A phenylalanine lay on the face of a β-sheet, with an aspartate and a tyrosine on the neighboring strand. This patch belonged to the target, a cystatin-B-like protein from Boleophthalmus pectinirostris, and the binder was a nanobody.

Target sequence: MGASVTTPHEITPLQFADEEVKTMCYSVKGQVEQKTGQKYDTFEAKSFKTQDLDHGTSYFITVQVGANEHVDMYVIKELSGQLIVQGVQEFKEPQS

Starting nanobody: QVQLVESGGGLVQAGDSLRLSCAASGRTSSFYNYGWFRQALGKEREFVAVITGFIGRTYYTDSVKGRFTISRDNAKNTVYLQMNSLKPEDTAVYYCARTNFKPYTKPGKASSYDYWGQGTQVTVSS

The two are predicted to dock like this:
């Protein structure tokens, strides 16, 4: 066996955003805008899940960006406290 | 290699229920998005439902809201579409599809999906 693969810890149940996650969300707004090419007037964390990593914590955050519009963002918080947006998924009300 | 295999289609009467399954093989991750799309004869393929890879957010096209439910069982690498109160207009070939994780994704768009199953026919008679 080439490696003992470190299995990620279980992802937590969905939680409402608290003040820490809201602050984190706002601080990474620019990274999200860079990935989507859009500027957001509304950018409010609503809910999140976490997953512990060897070198930090992954945050999976649902962010409201419009009345019927959300983005889900994947953020790694490193042990240093640095926040890195890994990915963004954009949702609109589904269309037929 | 990744394979998606749909099952559970068939011929039913209006008002009946069906449960479609999509078995995924190959590399798997809780981060992958899975969607159901359908294509009626002579029409374009249309979005039906999606379950996202990390939040588990679900979205449905308007015509199926309240009747269809997408879910997944990560232990079995299987995605389901529970279809209740079926109508003749639900008649179509139903496709399961998967995205990989990407820095920017729109999971409600067919063009976002990297892998597709072969489809399973659902026919609803009046």

All structures and changes in binding were computed predictions, with nothing measured at the bench. Residues were numbered sequentially along each chain, not by an antibody scheme. At the start, the nanobody's CDR2 loop covered the target's Phe60 and Asp72, while CDR3 paired backbone to backbone with the target strand carrying Val88 and Glu90.

## Round 1: F54I

Phe54 in CDR2 rested against the target's Phe60, Tyr74 and Gln89. When F54I was modeled, the complex was stabilized, and the substitution was kept. Ile54 met the target's Ile11 and Phe60 and made a backbone hydrogen bond to its Lys49, while binder Tyr59 reached target Glu93. The smaller, branched side chain probably let the loop settle differently on the sheet.

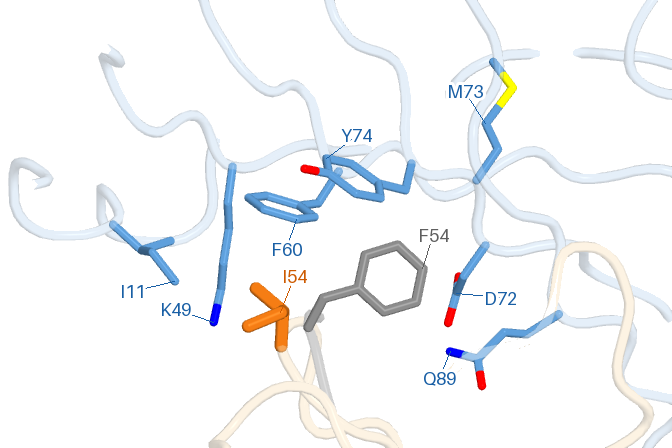
F54I, with the old side chain gray, the new one orange, and target residues including Ile11, Lys49 and Phe60 blue. In every panel, a dashed line is a polar contact in that particular model; the discussion ignores those that don't recur across predictions.

## Round 2: T105V, K106R, G108D

In CDR3, Thr105 paired with the backbone of target Val88 and Glu90, while Lys106 and Gly108 grazed target Glu90 and Phe91, respectively. The model said these substitutions weakened the interface, and they were dropped. Val105 preserved the pairing, Arg106 hydrogen-bonded to the target's Glu90 backbone, and Asp108 leaned on its Phe91. These contacts did not explain the loss.

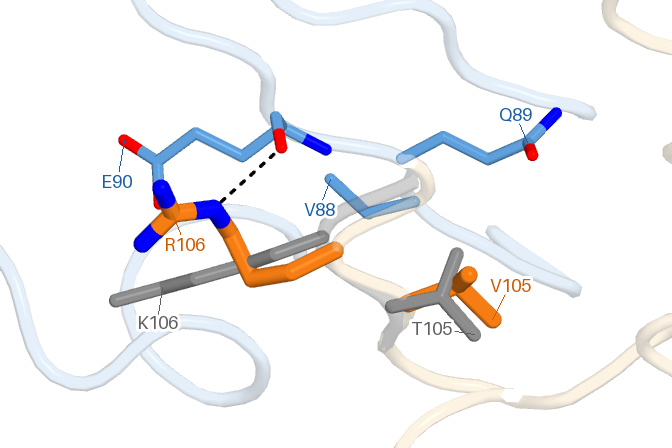
T105V and K106R beside target Val88, Gln89 and Glu90.

## Round 3: P107L

The binder's Pro107 lay against target Gln89 and Phe91. The P107L variant was predicted to bind far less strongly than the best design so far and was set aside. It could not be placed reliably on the target, leaving no contacts to interpret.

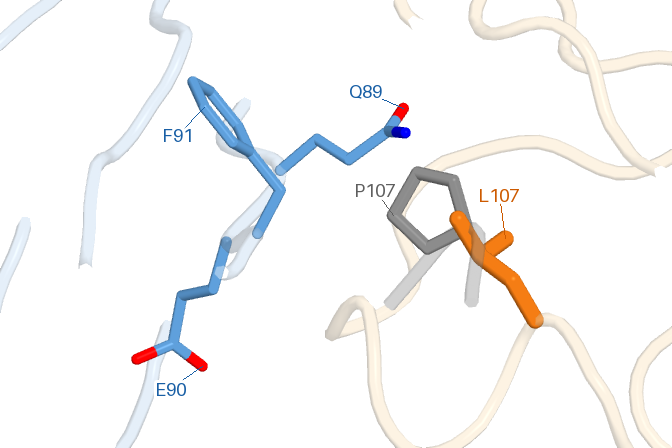
P107L with target Gln89, Glu90 and Phe91.

## Round 4: R57N, P103I, Y104K

Binder Arg57 hydrogen-bonded to target Thr62, and Pro103 paired with the target's Val88 backbone. Binder Tyr104 touched target Thr36 and hydrogen-bonded to Gln38 and Glu90. Next to the best design so far, the variant was predicted to bind much worse and was discarded.

Asn57 kept its bond, but Ile103 now paired with target Glu90, Lys104 bonded to the target's Thr36 backbone, and binder Thr105 lost target Val88. CDR3 had apparently slipped along the strand, a plausible cause of the loss.

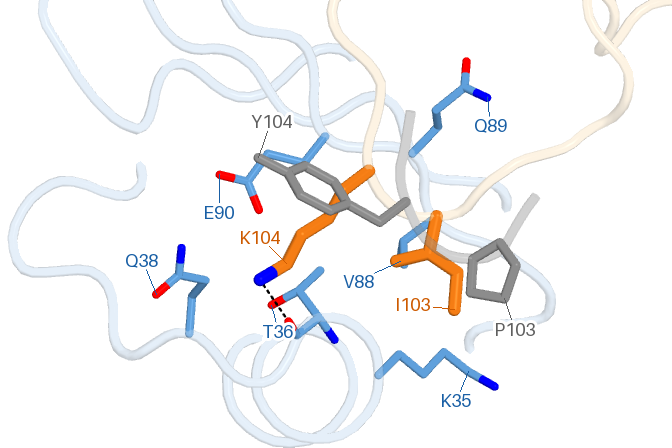
Y104K and P103I near target Thr36, Val88 and Glu90, with the old binder laid onto the new pose.

## Round 5: I55L, T105V, P107L

Binder Ile55 touched target Phe60 and Asp72, while Thr105 and Pro107 lined the target strand from Val88 to Phe91. When these substitutions were modeled, the complex was greatly stabilized, and all three were carried forward.

Leu55 added target Lys49, Val105 added target Gln89, and Leu107 formed a backbone hydrogen bond with target Glu90. Leucine has the amide hydrogen that proline lacks, which may have extended the strand pairing. Yet P107L alone had fared badly, so its effect seemed to depend on its companions.

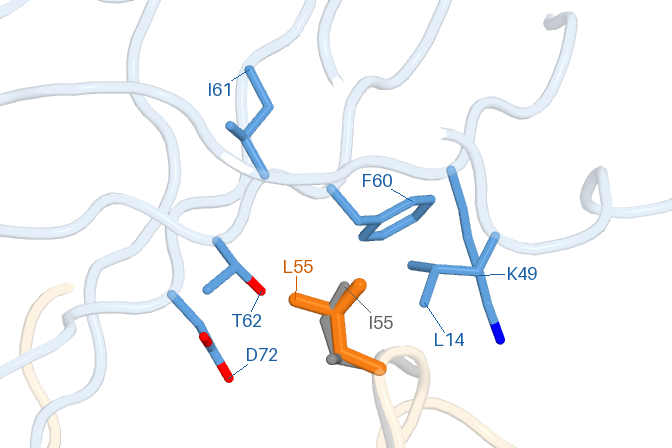
I55L among target Lys49, Phe60 and Asp72.

## Round 6: R57N, S112D

Binder Arg57 now contacted target Thr62 and His70 and formed a salt bridge with Asp72; binder Ser112 had no lasting contact. The model said the pair strengthened the interface, and both were kept. Asn57 hydrogen-bonded to target Thr62 and Asp72, and binder Thr52 also bonded to that aspartate. Short polar groups may have suited this spot, although a contribution from Asp112, still without a steady partner, could not be excluded.

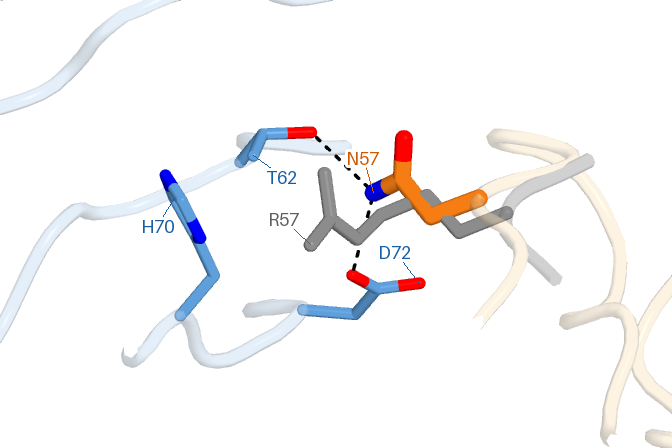
R57N with target Thr62, His70 and Asp72.

## Round 7: F31V, T52Q

Phe31 in CDR1 lay on target Phe60 and Tyr74, and binder Thr52 hydrogen-bonded to target Asp72. Computed binding was weaker than for the best design so far, which stayed in place. Val31 only skimmed the target, and Gln52 moved its hydrogen bond to target Gln89. Either the lost aromatic contact or the redirected bond could have been responsible.

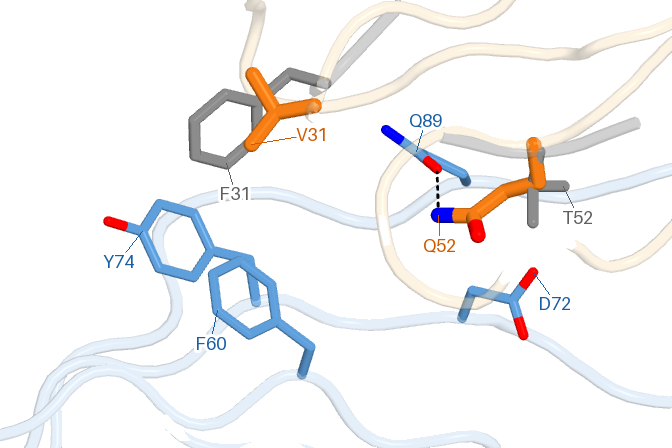
T52Q and F31V near target Phe60, Asp72, Tyr74 and Gln89.

## Round 8: K106R, G108D, K109R

Binder Lys106 and Gly108 brushed the target around Glu90, and Lys109 had no regular partner. Next to the best design so far, the variant was predicted to bind about equally well, and it was not adopted. Arg106 lay against target Glu90 and Lys92, Asp108 met target Phe91, and Arg109 stayed free. The added contact brought no evident net benefit.

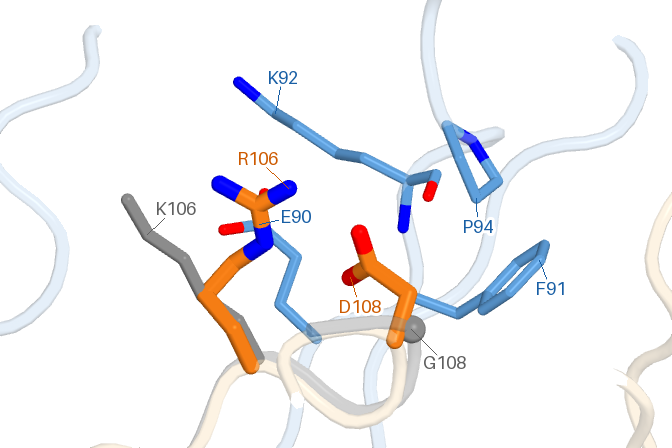
G108D and K106R beside target Glu90, Phe91 and Lys92.

## Round 9: N33T, T52S, I54Y

Binder Asn33 and Thr52 hydrogen-bonded to target Gln89 and Asp72, respectively, and Ile54 held target Ile11, Lys49 and Phe60. When the trio was modeled, the complex was destabilized, so none was kept. Thr33 and Ser52 retained those bonds, but Tyr54 swung toward target Tyr74 and Gln89, giving up Ile11 and Lys49. This resembled the original Phe54, suggesting that rings fitted this position less well.

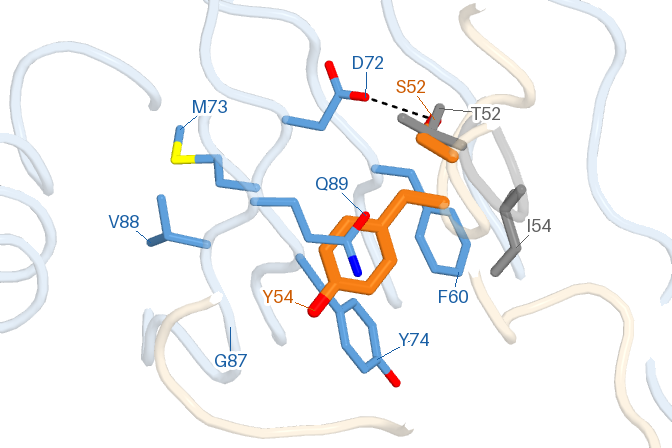
I54Y and T52S with target Phe60, Asp72, Tyr74 and Gln89.

## Round 10: L55S, P103E, L107I

Binder Leu55 nestled among target Lys49, Phe60, Ile61 and Asp72, while Pro103 and Leu107 paired with the target strand. The model said these substitutions weakened the interface, and they were dropped. Glu103 and Ile107 maintained the pairing, and Glu103 gained a salt bridge to target Lys35. Ser55, however, scarcely reached the target, and binder Thr52 lost target Asp72. Lost CDR2 packing probably outweighed the new charge pair.

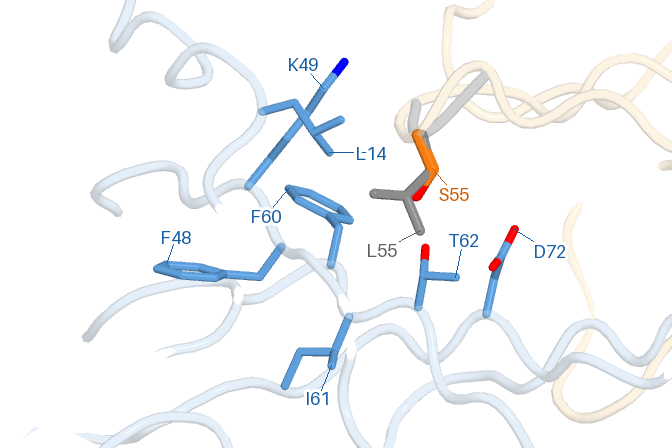
L55S among target Lys49, Phe60, Ile61 and Asp72.

## Round 11: I54Y, L55R, L107N

Binder Ile54 and Leu55 both touched target Phe60, and Leu107 covered target Gln89 through Phe91. This variant was expected to bind far less strongly than the best design so far and was discarded. No dependable arrangement of the complex emerged. Replacing three aliphatic side chains with more polar ones may have undermined both loops at once.

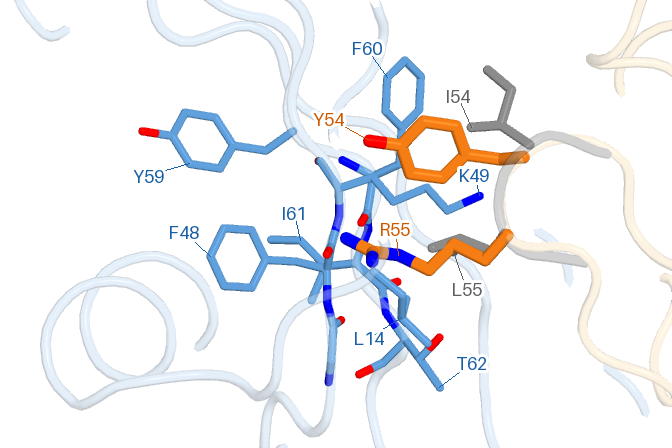
L55R and I54Y near target Lys49, Phe60 and Thr62, with the variant laid onto the earlier design's pose.

## Round 12: G108D

Binder Gly108 made only glancing contact with target Glu90 and Phe91. Next to the best design so far, G108D was predicted to bind much worse and was rejected. Asp108 just reached target Lys92, and binder Phe31 lost target Tyr74. Reduced backbone freedom or repulsion from nearby target glutamates might have mattered, but round 8 had tolerated this aspartate alongside two arginines, so any penalty depended on context.

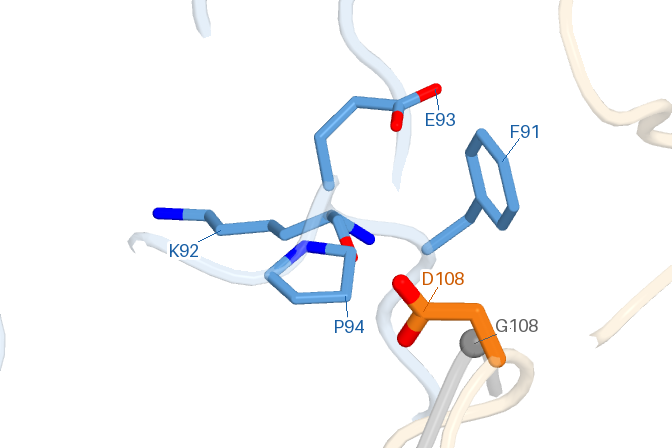
G108D beside target Phe91, Lys92 and Glu93.

## Round 13: F31N, I54N, L55P

Binder Phe31, Ile54 and Leu55 together surrounded target Phe60. When their replacements were modeled, the complex was strongly destabilized, and they were not retained. Asn31 hardly touched that ring, though Asn54 and Pro55 stayed against it, and binder Thr52 no longer packed against target Asp72. The likely cost was a thinner hydrophobic cover, perhaps with loop strain from proline.

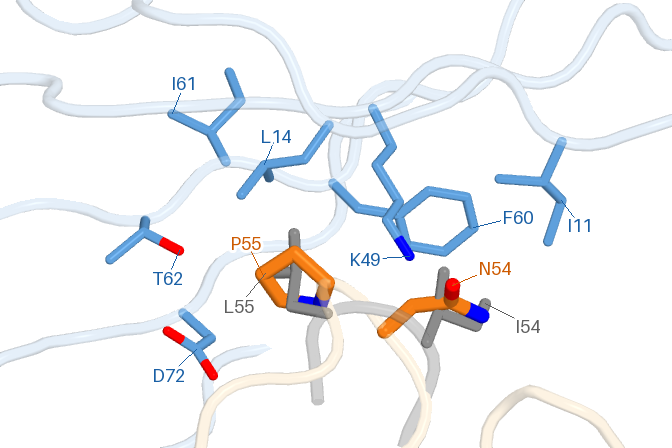
L55P and I54N with target Ile11, Lys49, Phe60 and Asp72.

## Round 14: F31S, K106R

Binder Phe31 contacted target Phe60 and Tyr74, and Lys106 grazed target Glu90. The model said the pair left the interface about as strong, and the best design so far stood. Ser31 had no persistent contact, while Arg106 remained marginal. The ring at position 31 thus seemed dispensable, pointing toward the other substitutions in rounds 7 and 13.

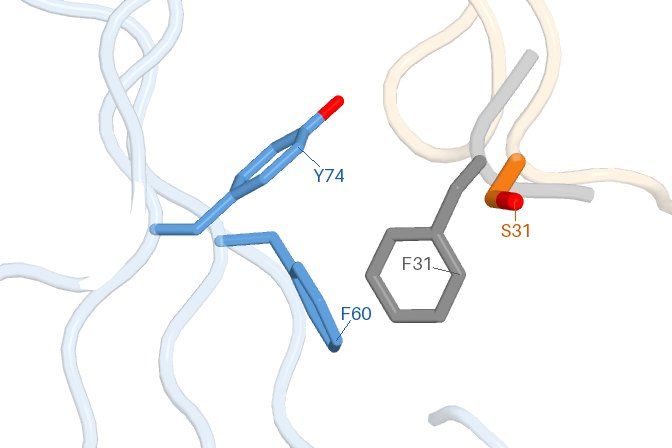
F31S beside target Phe60 and Tyr74.

## Round 15: L55M, F101Y, L107A

Binder Leu55 sat by target Phe60, Phe101 on target Tyr74 and Gln86, and Leu107 along target Gln89 to Phe91. Predicted binding fell far below that of the best design so far, and the variant was dropped. Met55 reached further, to target Ser47 and Phe48, and Tyr101 hydrogen-bonded to the target's Gln86 backbone. Ala107 kept its backbone bond but lost its packing, a plausible cause that was never tested alone.

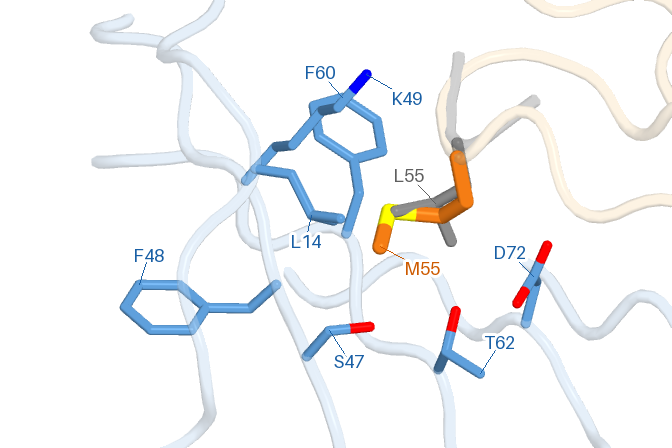
L55M among target Ser47, Phe48, Lys49 and Phe60.

## Round 16: T52P, I54L, Y59N

Binder Thr52 bonded to target Asp72, Ile54 touched target Ile11 and Phe60, and Tyr59 lay on target His70 and Phe91. Next to the best design so far, the variant was predicted to bind worse and was set aside. Leu54 reproduced the isoleucine's contacts, but Pro52 left target Asp72, Asn59 left target His70, and binder Asn57 lost its hydrogen bonds. Disruption of this polar network was the likeliest explanation.

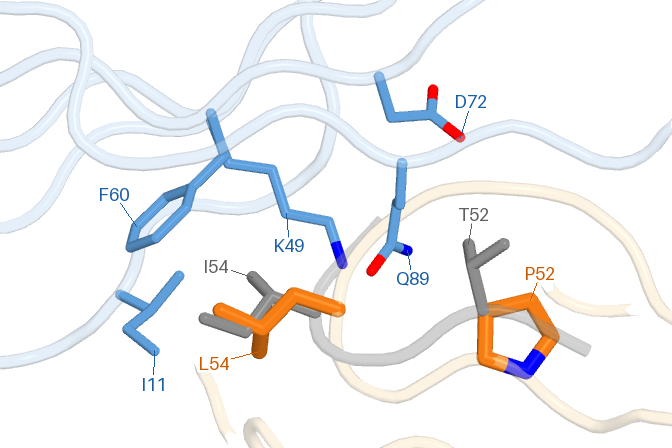
I54L and T52P with target Ile11, Phe60, Asp72 and Gln89.

## Round 17: T99G, G108D

Binder Thr99 had no stable target contact, and Gly108 brushed target Glu90 and Phe91. When the pair was modeled, the complex was greatly destabilized, and neither was kept. Neither new residue engaged the target steadily. The backbone bond to target Val88 passed from binder Pro103 to Tyr104, which lost target Glu90, suggesting that CDR3 had been indirectly reshaped.

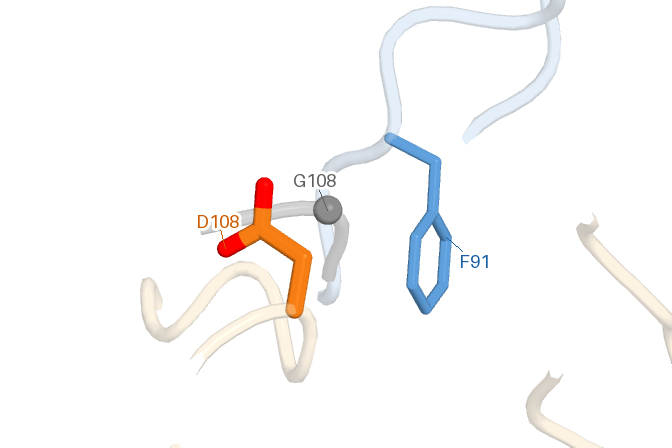
G108D near target Phe91.

## The resulting design

The best design overall came from round 6. It carried F54I, I55L, R57N, T105V, P107L and S112D, had a confidently modeled interface, and was predicted to bind far better than the start.

Final nanobody: QVQLVESGGGLVQAGDSLRLSCAASGRTSSFYNYGWFRQALGKEREFVAVITGILGNTYYTDSVKGRFTISRDNAKNTVYLQMNSLKPEDTAVYYCARTNFKPYVKLGKASDYDYWGQGTQVTVSS

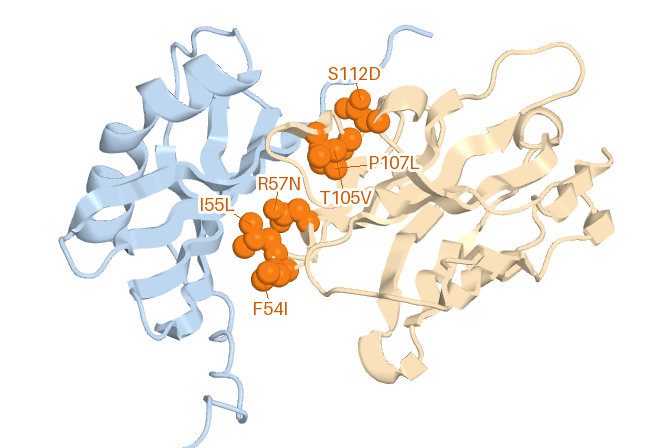
The whole final complex, with the target pale blue, the binder pale orange, and side chains that differ from the start as orange spheres.

## What the predictions favored

In CDR2, the predictions favored aliphatic side chains over the target's Phe60, with isoleucine at 54 and leucine at 55. Beside them, short hydrogen-bond donors, Thr52 and Asn57, suited the target's Asp72.

In CDR3, they favored backbone pairing of Pro103, Val105 and Leu107 with the target's Val88 and Glu90. Leucine at 107 also covered target Phe91, although it succeeded only when introduced with Leu55 and Val105. The binder's aromatic Phe101 and Tyr104 flanked this pairing, whereas its Phe31 and Lys106 appeared more forgiving.

The predictions argued against aromatic or polar residues at 54, polar residues or proline at 55, small or polar residues at 107, aspartate at 108 in most settings, and changes that shifted CDR3 along the target strand. Most of these lessons came from combined substitutions, so they applied more securely to each patch than to any single residue.